# Antibody Fv variants against a MarR family regulator

We begin with an antibody Fv whose heavy chain (HC) and light chain (LC) sit across a helical surface and the neighbouring strands of the target, a MarR family EPS-associated transcriptional regulator from Pseudomonadota.

The starting design: VH: QITLKESGPTLVKPTQTLTLTCTVSGFSLTSYDVHWIRQPPGKALEWLGVIWTDDDTGYNAAFMSRLTITKDNSKNQVVLTMNNMDPVDTATYYCARVDTKTGAFDYWGQGTLVTVSS VL: DIQMTQSPSSLSASVGDRVTITCKASQDIGDMLAWYQQKPGKAPKLLIYDATNRATGVPDRFSGSGYGTDFTFTISSLQPEDIATYFCQQYYFGPYTFGQGTKLEIK

The target: MTPREQAQLRILKNLEDSPGISQRVLAERLGISLGKTNYLLKALLEKGLIKVGNFRRSGSKLGYLYLLTPQGIEQKLSLTRAYLARKEAEYEALRAEIAALHVELSTAADSNAPGEKSIQNPVTKP

The two are predicted to dock like this:
């Protein structure tokens, strides 16, 4: 999963949870620049994954509302499933590596068991 | 003292590749995005593209097929490569930093004029 | 792409005059608009960001207003050093786009 796809997933999740979030607050939550947030939001809009609504706030400025479309919800779920599958594969790979190291250490001890002599360096450590 | 400075050739022949280097000082390329903008003589500024702090890039679609932006964080350098130059690409080329809170270009290089002619 | 239409294209005014420049966006950009000053042979200098906020060190004779599509830049009392070209720029969605500029001259 590319850094751009990870940022896209995080944007879609944040918009689902906080539809009235500003681009500036979104950028702060993502830990990326406002410019990158703008760029990714435009890409989502052009793909039809989000839509922009306006609503008037009392007292000062129009507010912006970023909403997921049905396609945007489906894309968020698809990206979530892909991310989960990747993380599960990484976990299983790590489990397998740890298990192989366990066997290597046990096998090394067993290979030396019949002829193993006294250890001669009890006080020396690296 | 925050500075940006563009360097590279000032004359390029049509079809050649332009390479410009933006050398920055007073800030880290791991903390700020750097953009490339150009200004043809007597015309409006045109945004070309950006390299973000995580080394990802964004390009103006009008130039995307010809542009590559790369950087070396340890050398404080951002490099613009533009293929297949044409006389219409004659412009002053700027690199600029974006203020991370405002999103506006708060520091610009002095610019370098690149002329494309046979 | 978001087009920025700036007017007038040139303007002559006397020292002490109030100067007004307008910028119109082809779509709603909220307050995500900046104004720059560019003197001949120099890079642009940021004056106003988020439509209304002065950048650090910018004199208070420079101001901006507007929201949505229509924006105004004002110099309340023109000074001789204000001779420059002034640009608006949107940063709502990429590609970032600039107005064509207003060349300001002193009579």
């Amino acid at each position: 999963m590319t850094p751009r796809e990870q940022a896209q997933l995080r944007i879609l999740k944040n918009l689902e949870d906080s539809p009235g979030i500003s681009q500036r607050v979104l950028a702060e939550r993502l830990g990326i620049s406002l410019g990158k947030t703008n760029y990714l939001l435009k890409a989502l809009l052009e793909k039809g994954l989000i839509k922009v609504g306006n609503f008037r706030r009392s007292g000062s400025k129009l507010g912006y509302l970023y909403l997921l479309t049905p396609q945007g919800i489906e894309q968020k779920l698809s990206l979530t499933r892909a991310y989960l599958a990747r993380k599960e594969a990484e976990y299983e790979a790590l489990r397998a590596e740890i298990a192989a190291l366990h066997v290597e250490l046990s096998t090394a001890a067993d290979s030396n068991a019949p002829g193993e002599k006294s250890i001669q360096n009890p006080v020396t450590k690296p | 003292q925050i500075t940006l400075k563009e360097s590279g050739p000032t004359l390029v022949k049509p079809t050649q590749t332009l390479t410009l280097t933006c050398t920055v000082s007073g800030f880290s390329l791991t903390s700020y995005d750097v953009h490339w903008i150009r200004q043809p003589p007597g015309k409006a500024l045109e945004w070309l593209g950006v390299i973000w702090t995580d080394d990802d890039t964004g390009y103006n679609a009008a130039f995307m097929s010809r542009l590559t932006i790369t950087k070396d964080n340890s050398k404080n350098q951002v490099v613009l490569t533009m293929n297949n130059m044409d006389p219409v690409d004659t412009a002053t080329y700027y690199c600029a930093r974006v203020d991370t809170k405002t999103g506006a270009f708060d520091y610009w290089g002095q610019g370098t004029l690149v002329t494309v002619s046979s | 792409d978001i087009q920025m239409t700036q007017s007038p294209s040139s303007l002559s005014a006397s020292v002490g005059d109030r100067v007004t420049i307008t910028c119109k966006a082809s779509q709603d950009i909220g307050d995500m608009l900046a104004w720059y000053q560019q003197k001949p042979g120099k890079a642009p200098k940021l004056l106003i960001y988020d439509a209304t906020n002065r950048a650090t060190g910018v004199p208070d004779r420079f101001s901006g207003s507007g929201y949505g599509t229509d924006f105004t830049f004002t110099i309340s009392s023109l000074q001789p050093e204000d001779i420059a070209t002034y640009f608006c720029q949107q940063y709502y969605f990429g590609p970032y786009t600039f107005g064509q500029g207003t060349k300001l001259e002193i009579k």

Every structure and binding change here comes from a model's prediction of the interface, and none is measured. Numbering runs sequentially along each chain rather than by an antibody scheme, and binder residues carry the label HC or LC.

On one side, HC Trp52 rests against target Lys36 and Tyr39, while HC Asp54 and HC Asp56 form salt bridges to that lysine. On the other, LC Asp50 pairs with target Arg24, and LC Asp31 with target Lys61. This design is our first reference, the best so far, against which a mutation is judged.

Trial 1. Binding-wise, the LC F93L variant is predicted to be about unchanged. In CDR-L3, the phenylalanine lies against target Leu41, Lys42 and Leu45. Leucine keeps the last two, and elsewhere the backbone of HC Tyr59 gains a hydrogen bond to target Tyr39. The aromatic ring appears dispensable, but with no clear gain we keep the reference.

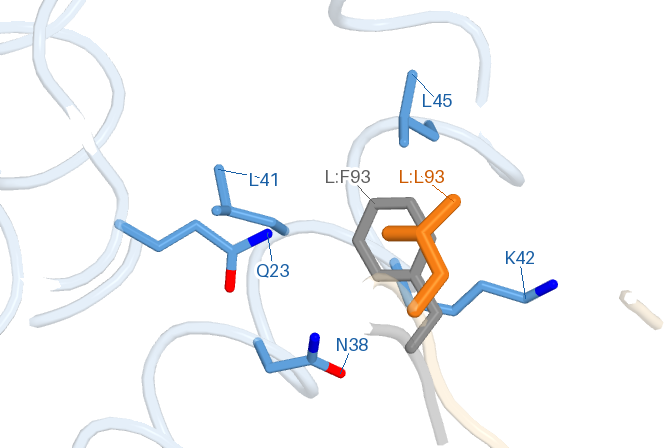
LC F93L near target Leu41, Lys42 and Leu45, with the old side chain gray, the new one orange and target residues blue. Dashes in these pictures mark polar contacts in a single prediction; the text follows the consensus of the predictions, so the two can differ.

Trial 2. Predicted binding strength for LC Y96F seems lower than for the reference. This CDR-L3 tyrosine only grazes target Gly35 and Asn38, yet with phenylalanine the model cannot place the binder reliably. That suggests a role for the hydroxyl, although the contacts do not reveal one. Tyrosine stays.

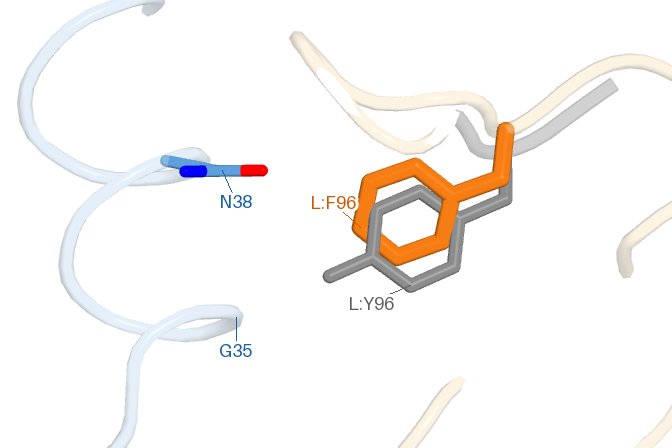
LC Y96F beside target Gly35 and Asn38.

Trial 3. We can annotate LC P95A as affinity-enhancing in the prediction. Proline and alanine alike just brush target Lys42, so the differences lie elsewhere. HC Trp47 and the HC Tyr59 backbone now engage target Tyr39, and the LC Asp28 backbone hydrogen-bonds to target Tyr64, while LC Met32 loses its packing against target Gln23. Removing proline's constraint may let CDR-L3, and the Fv with it, settle differently. This becomes the reference.

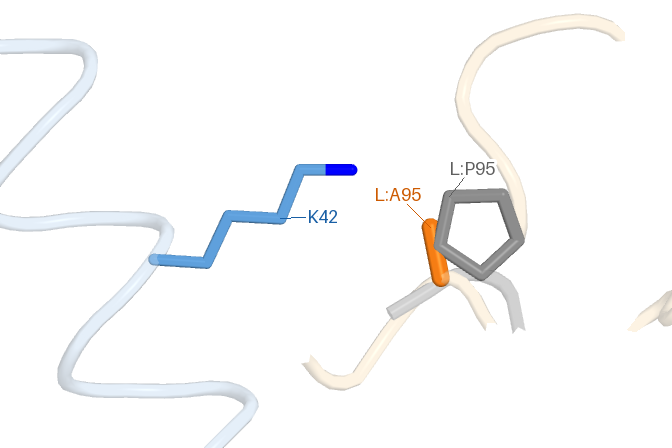
LC P95A beside target Lys42.

Trial 4. Let's talk about LC M32Q. It is predicted to help binding. The CDR-L1 methionine leans on target Leu34, whereas glutamine lightly touches target Gln23, Arg24, Leu34 and Asn38. The LC Gly94 backbone gains a hydrogen bond to target Lys42, and LC Phe93 slips off target Leu41. An amide plausibly suits this largely polar neighbourhood better than a thioether. We carry it forward.

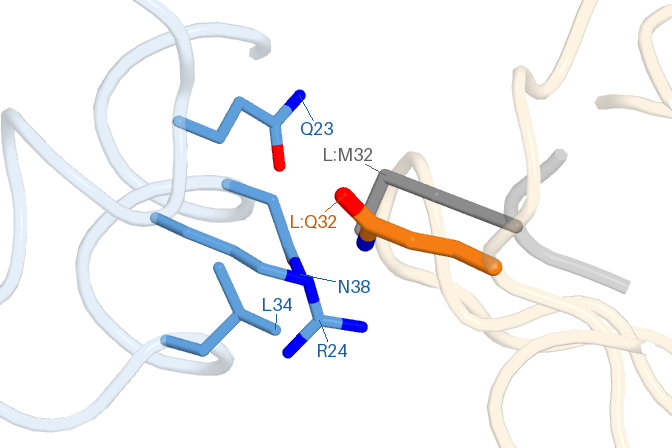
LC M32Q among target Gln23, Arg24, Leu34 and Asn38.

Trial 5. Set against the reference, HC G58R underperforms in predicted binding. The CDR-H2 glycine hardly reaches target Tyr39. Arginine does pack against that ring, but it brings a positive charge close to target Lys42. The HC Tyr59 hydrogen bond goes, as does LC packing on target Lys61 and Leu62. Repulsion may outweigh the added contact, and we keep glycine.

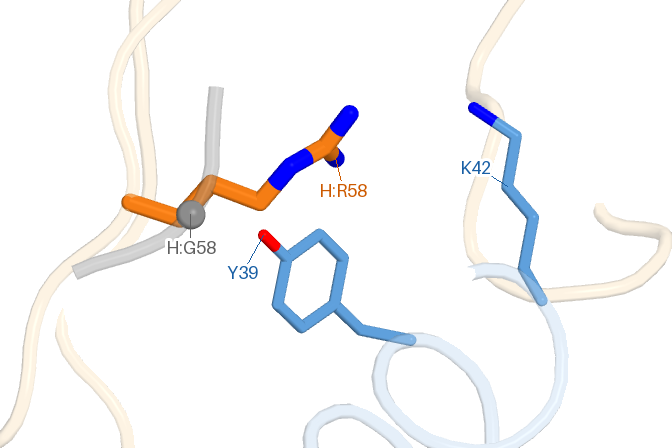
HC G58R with target Tyr39 and Lys42.

Trial 6. The binder with LC Y92L is expected to bind less avidly than the reference. This CDR-L3 tyrosine does several jobs: it packs against target Gln23 and Tyr64, hydrogen-bonds to target Tyr66, and bonds to that glutamine through its backbone. Leucine retains only the contact with target Tyr64, probably because it lacks both the reach and the hydroxyl. The reference stands.

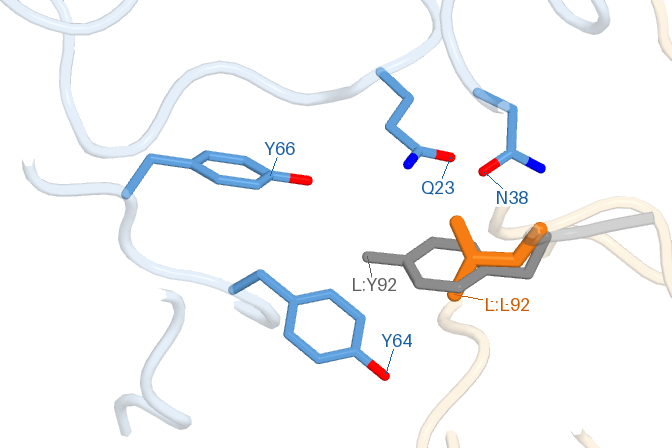
LC Y92L with target Gln23, Asn38, Tyr64 and Tyr66.

Trial 7. Binding-wise, the LC D50T variant is predicted to be severely impaired. The CDR-L2 aspartate forms a salt bridge with target Arg24, while neutral threonine finds no lasting contact. Other contacts come and go across the interface, but the gains apparently cannot replace that charge pair. Aspartate stays.

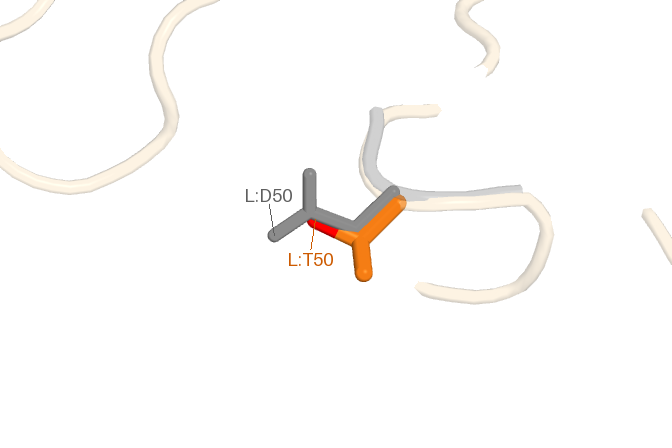
LC D50T, with the old binder laid onto the new pose and no target residue close enough to draw.

Trial 8. Modelled binding strength for LC D31W seems far lower than for the reference. Both residues only skim target Arg24 from CDR-L1, so direct contacts explain little. Nearby, however, LC packing against target Lys61 and Leu62 disappears. A bulky indole may unsettle this edge, and losing an acid near basic target residues may add to the cost. We keep aspartate.

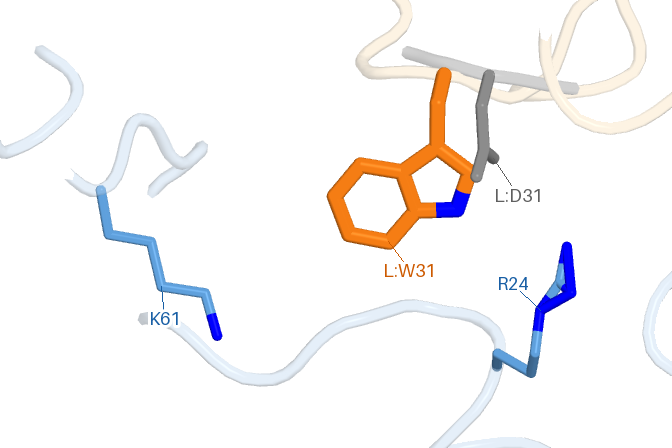
LC D31W with target Arg24 and Lys61.

Trial 9. For HC D56R, the computed verdict is strongly affinity-reducing. The CDR-H2 aspartate bridges two positive charges, target Arg4 and Lys36. With arginine, no dependable binding arrangement emerges. The likely reason is that charge reversal turns two attractions into repulsions. The reference is unchanged.

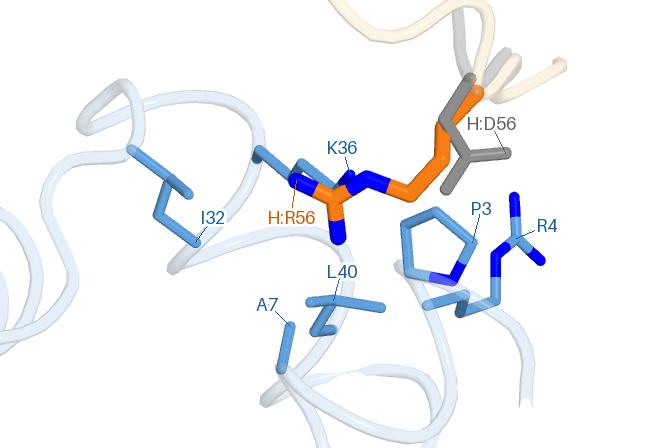
HC D56R laid onto the earlier design's pose, near target Arg4, Ile32, Lys36 and Leu40.

Trial 10. Let's talk about LC D28F+F93G. The pair helps predicted binding. In CDR-L1, LC Asp28 contacts target Leu62 and Tyr64. Phenylalanine gives up a backbone hydrogen bond there but spreads across target Leu62, Gly63 and Tyr64, a strand surface that plausibly welcomes a ring. Meanwhile, LC Gly93 surrenders the packing against target Lys42 and Leu45, and LC Gly94 loses its bond to that lysine. Neither mutation is tested alone, so we cannot divide the credit. Both enter the new reference.

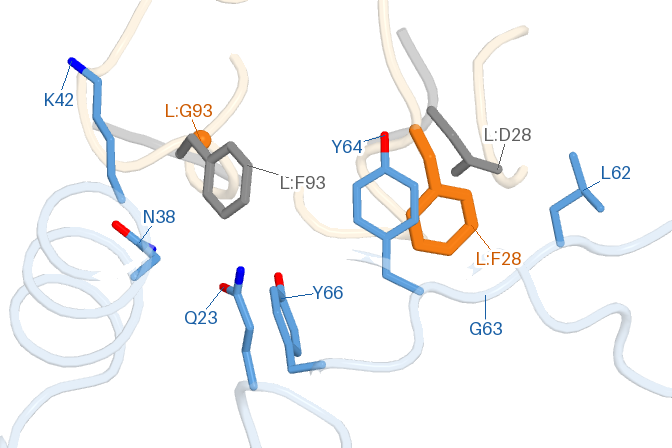
LC D28F+F93G with target residues including Lys42, Leu62, Gly63 and Tyr64.

Trial 11. Set against the reference, HC Y59I roughly matches it in computed binding. This CDR-H2 position hydrogen-bonds to target Tyr39 through its backbone, which isoleucine does just as tyrosine does. That probably explains the indifference, and we leave tyrosine in place.

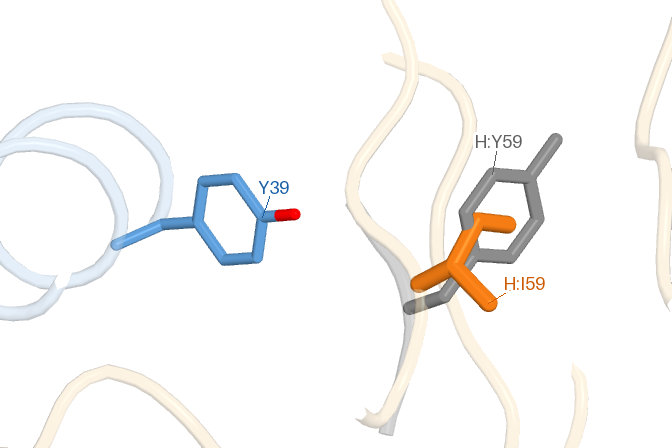
HC Y59I beside target Tyr39.

Trial 12. The binder with HC W52E should, by prediction, bind far less avidly than the reference. The CDR-H2 tryptophan covers Gly35, Lys36 and Tyr39 on a target helix. Glutamate might in principle pair with the lysine, yet the model finds no convincing placement. A complementary charge seems a poor substitute for that broad packing surface, and tryptophan stays.

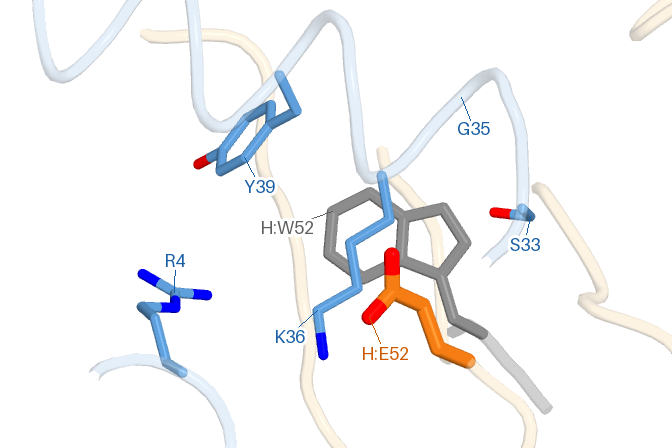
HC W52E laid onto the earlier design's pose, near target Gly35, Lys36 and Tyr39.

Trial 13. Binding-wise, HC W52V is heavily impaired in the prediction. Valine is hydrophobic, but it is short and branched, unlikely to span target Gly35 to Tyr39 as the indole does. The binder's position becomes uncertain, suggesting that hydrophobicity alone is insufficient. The reference holds.

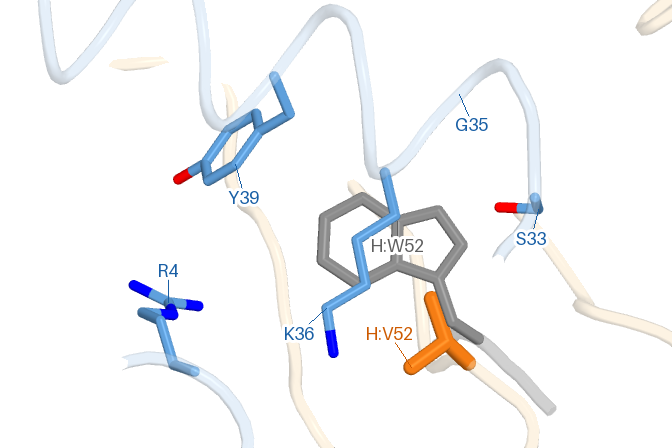
HC W52V laid onto the earlier design's pose, facing target Gly35, Lys36 and Tyr39.

Trial 14. Computed binding strength for LC Y96G seems far below that of the reference. Tyrosine makes only glancing contact with target Gly35, yet glycine leaves the complex without a reliable arrangement. Since phenylalanine also falls short, the whole side chain may support the loop or the pairing of HC and LC, though target contacts cannot establish this. We retain tyrosine.

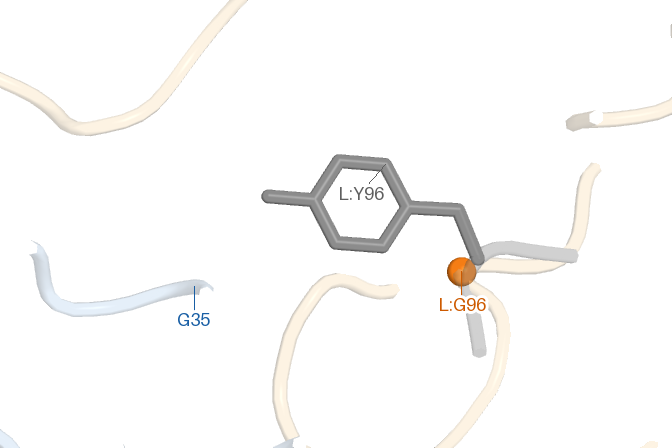
LC Y96G laid onto the earlier design's pose, beside target Gly35.

Trial 15. We can annotate HC Y59W as roughly affinity-neutral in the prediction. The backbone hydrogen bond to target Tyr39 survives, although LC Tyr92 loses its packing against target Tyr64. With tyrosine, isoleucine and tryptophan faring alike, the main chain appears to be what counts here. The reference stays.

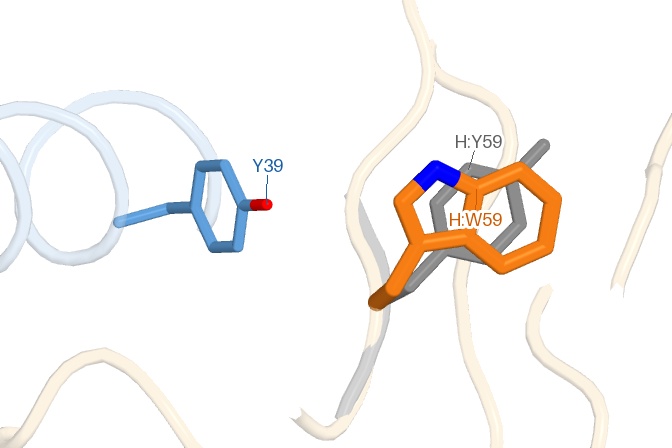
HC Y59W beside target Tyr39.

Trial 16. Let's talk about HC W52M. It is predicted to hurt binding badly. Methionine is longer and more flexible than valine, but it too yields no trustworthy complex. Taking glutamate, valine and methionine together, we can infer that the patch around target Gly35, Lys36 and Tyr39 prefers a large, flat ring. We keep tryptophan.

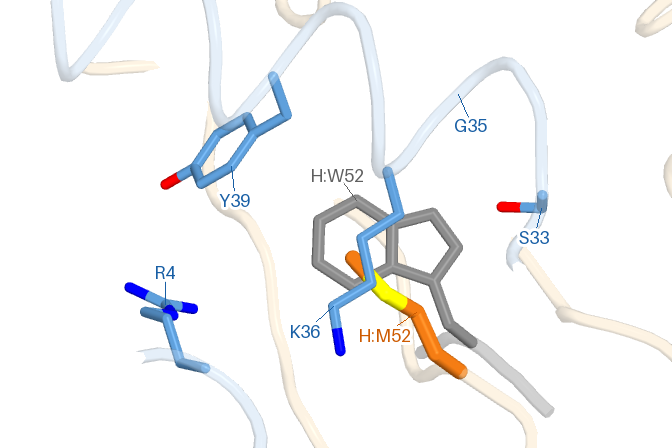
HC W52M laid onto the earlier design's pose, with target Gly35, Lys36 and Tyr39.

Trial 17. Set against the reference, HC T100D comes out about level in predicted binding. The CDR-H3 threonine rests on target Ser33 and shares a backbone-to-backbone hydrogen bond with target Leu34. Aspartate holds no consistent contact, while LC Ala95 gains packing against target Lys42. That gain may compensate, or the threonine's contacts may simply contribute little. Threonine stays.

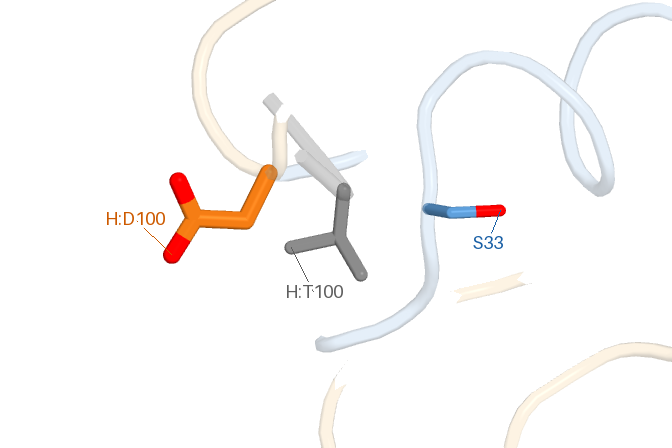
HC T100D beside target Ser33.

The best design in the series is therefore the reference from trial 10, carrying LC D28F+M32Q+F93G+P95A with the HC unchanged. It ranks far above the start in predicted binding, and its interface is modelled with moderate confidence.

The final design: VH: QITLKESGPTLVKPTQTLTLTCTVSGFSLTSYDVHWIRQPPGKALEWLGVIWTDDDTGYNAAFMSRLTITKDNSKNQVVLTMNNMDPVDTATYYCARVDTKTGAFDYWGQGTLVTVSS VL: DIQMTQSPSSLSASVGDRVTITCKASQFIGDQLAWYQQKPGKAPKLLIYDATNRATGVPDRFSGSGYGTDFTFTISSLQPEDIATYFCQQYYGGAYTFGQGTKLEIK

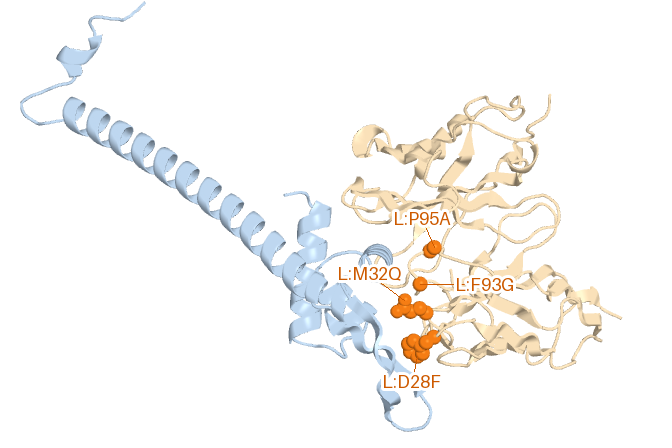
The whole final complex, with the target pale blue, the binder pale orange and side chains that differ from the start as orange spheres.

So what does this target want? The predictions favor acids facing its basic residues: HC Asp56 at target Arg4 and Lys36, and LC Asp50 at target Arg24, joined there in the final model by LC Asp31. They also favor particular aromatics: HC Trp52 across the helix, LC Tyr92 among target Gln23, Tyr64 and Tyr66, and LC Tyr96 despite its sparse contacts. Glutamine is preferred to methionine at LC position 32, and alanine to proline at LC position 95. LC Phe28 and LC Gly93 are supported only as a pair.

There is latitude at HC position 59, where the backbone makes the contact, and HC position 100 tolerates aspartate. The predictions argue against placing arginine beside the target's positive charges, removing the acids that face them, or trimming HC Trp52, LC Tyr92 or LC Tyr96.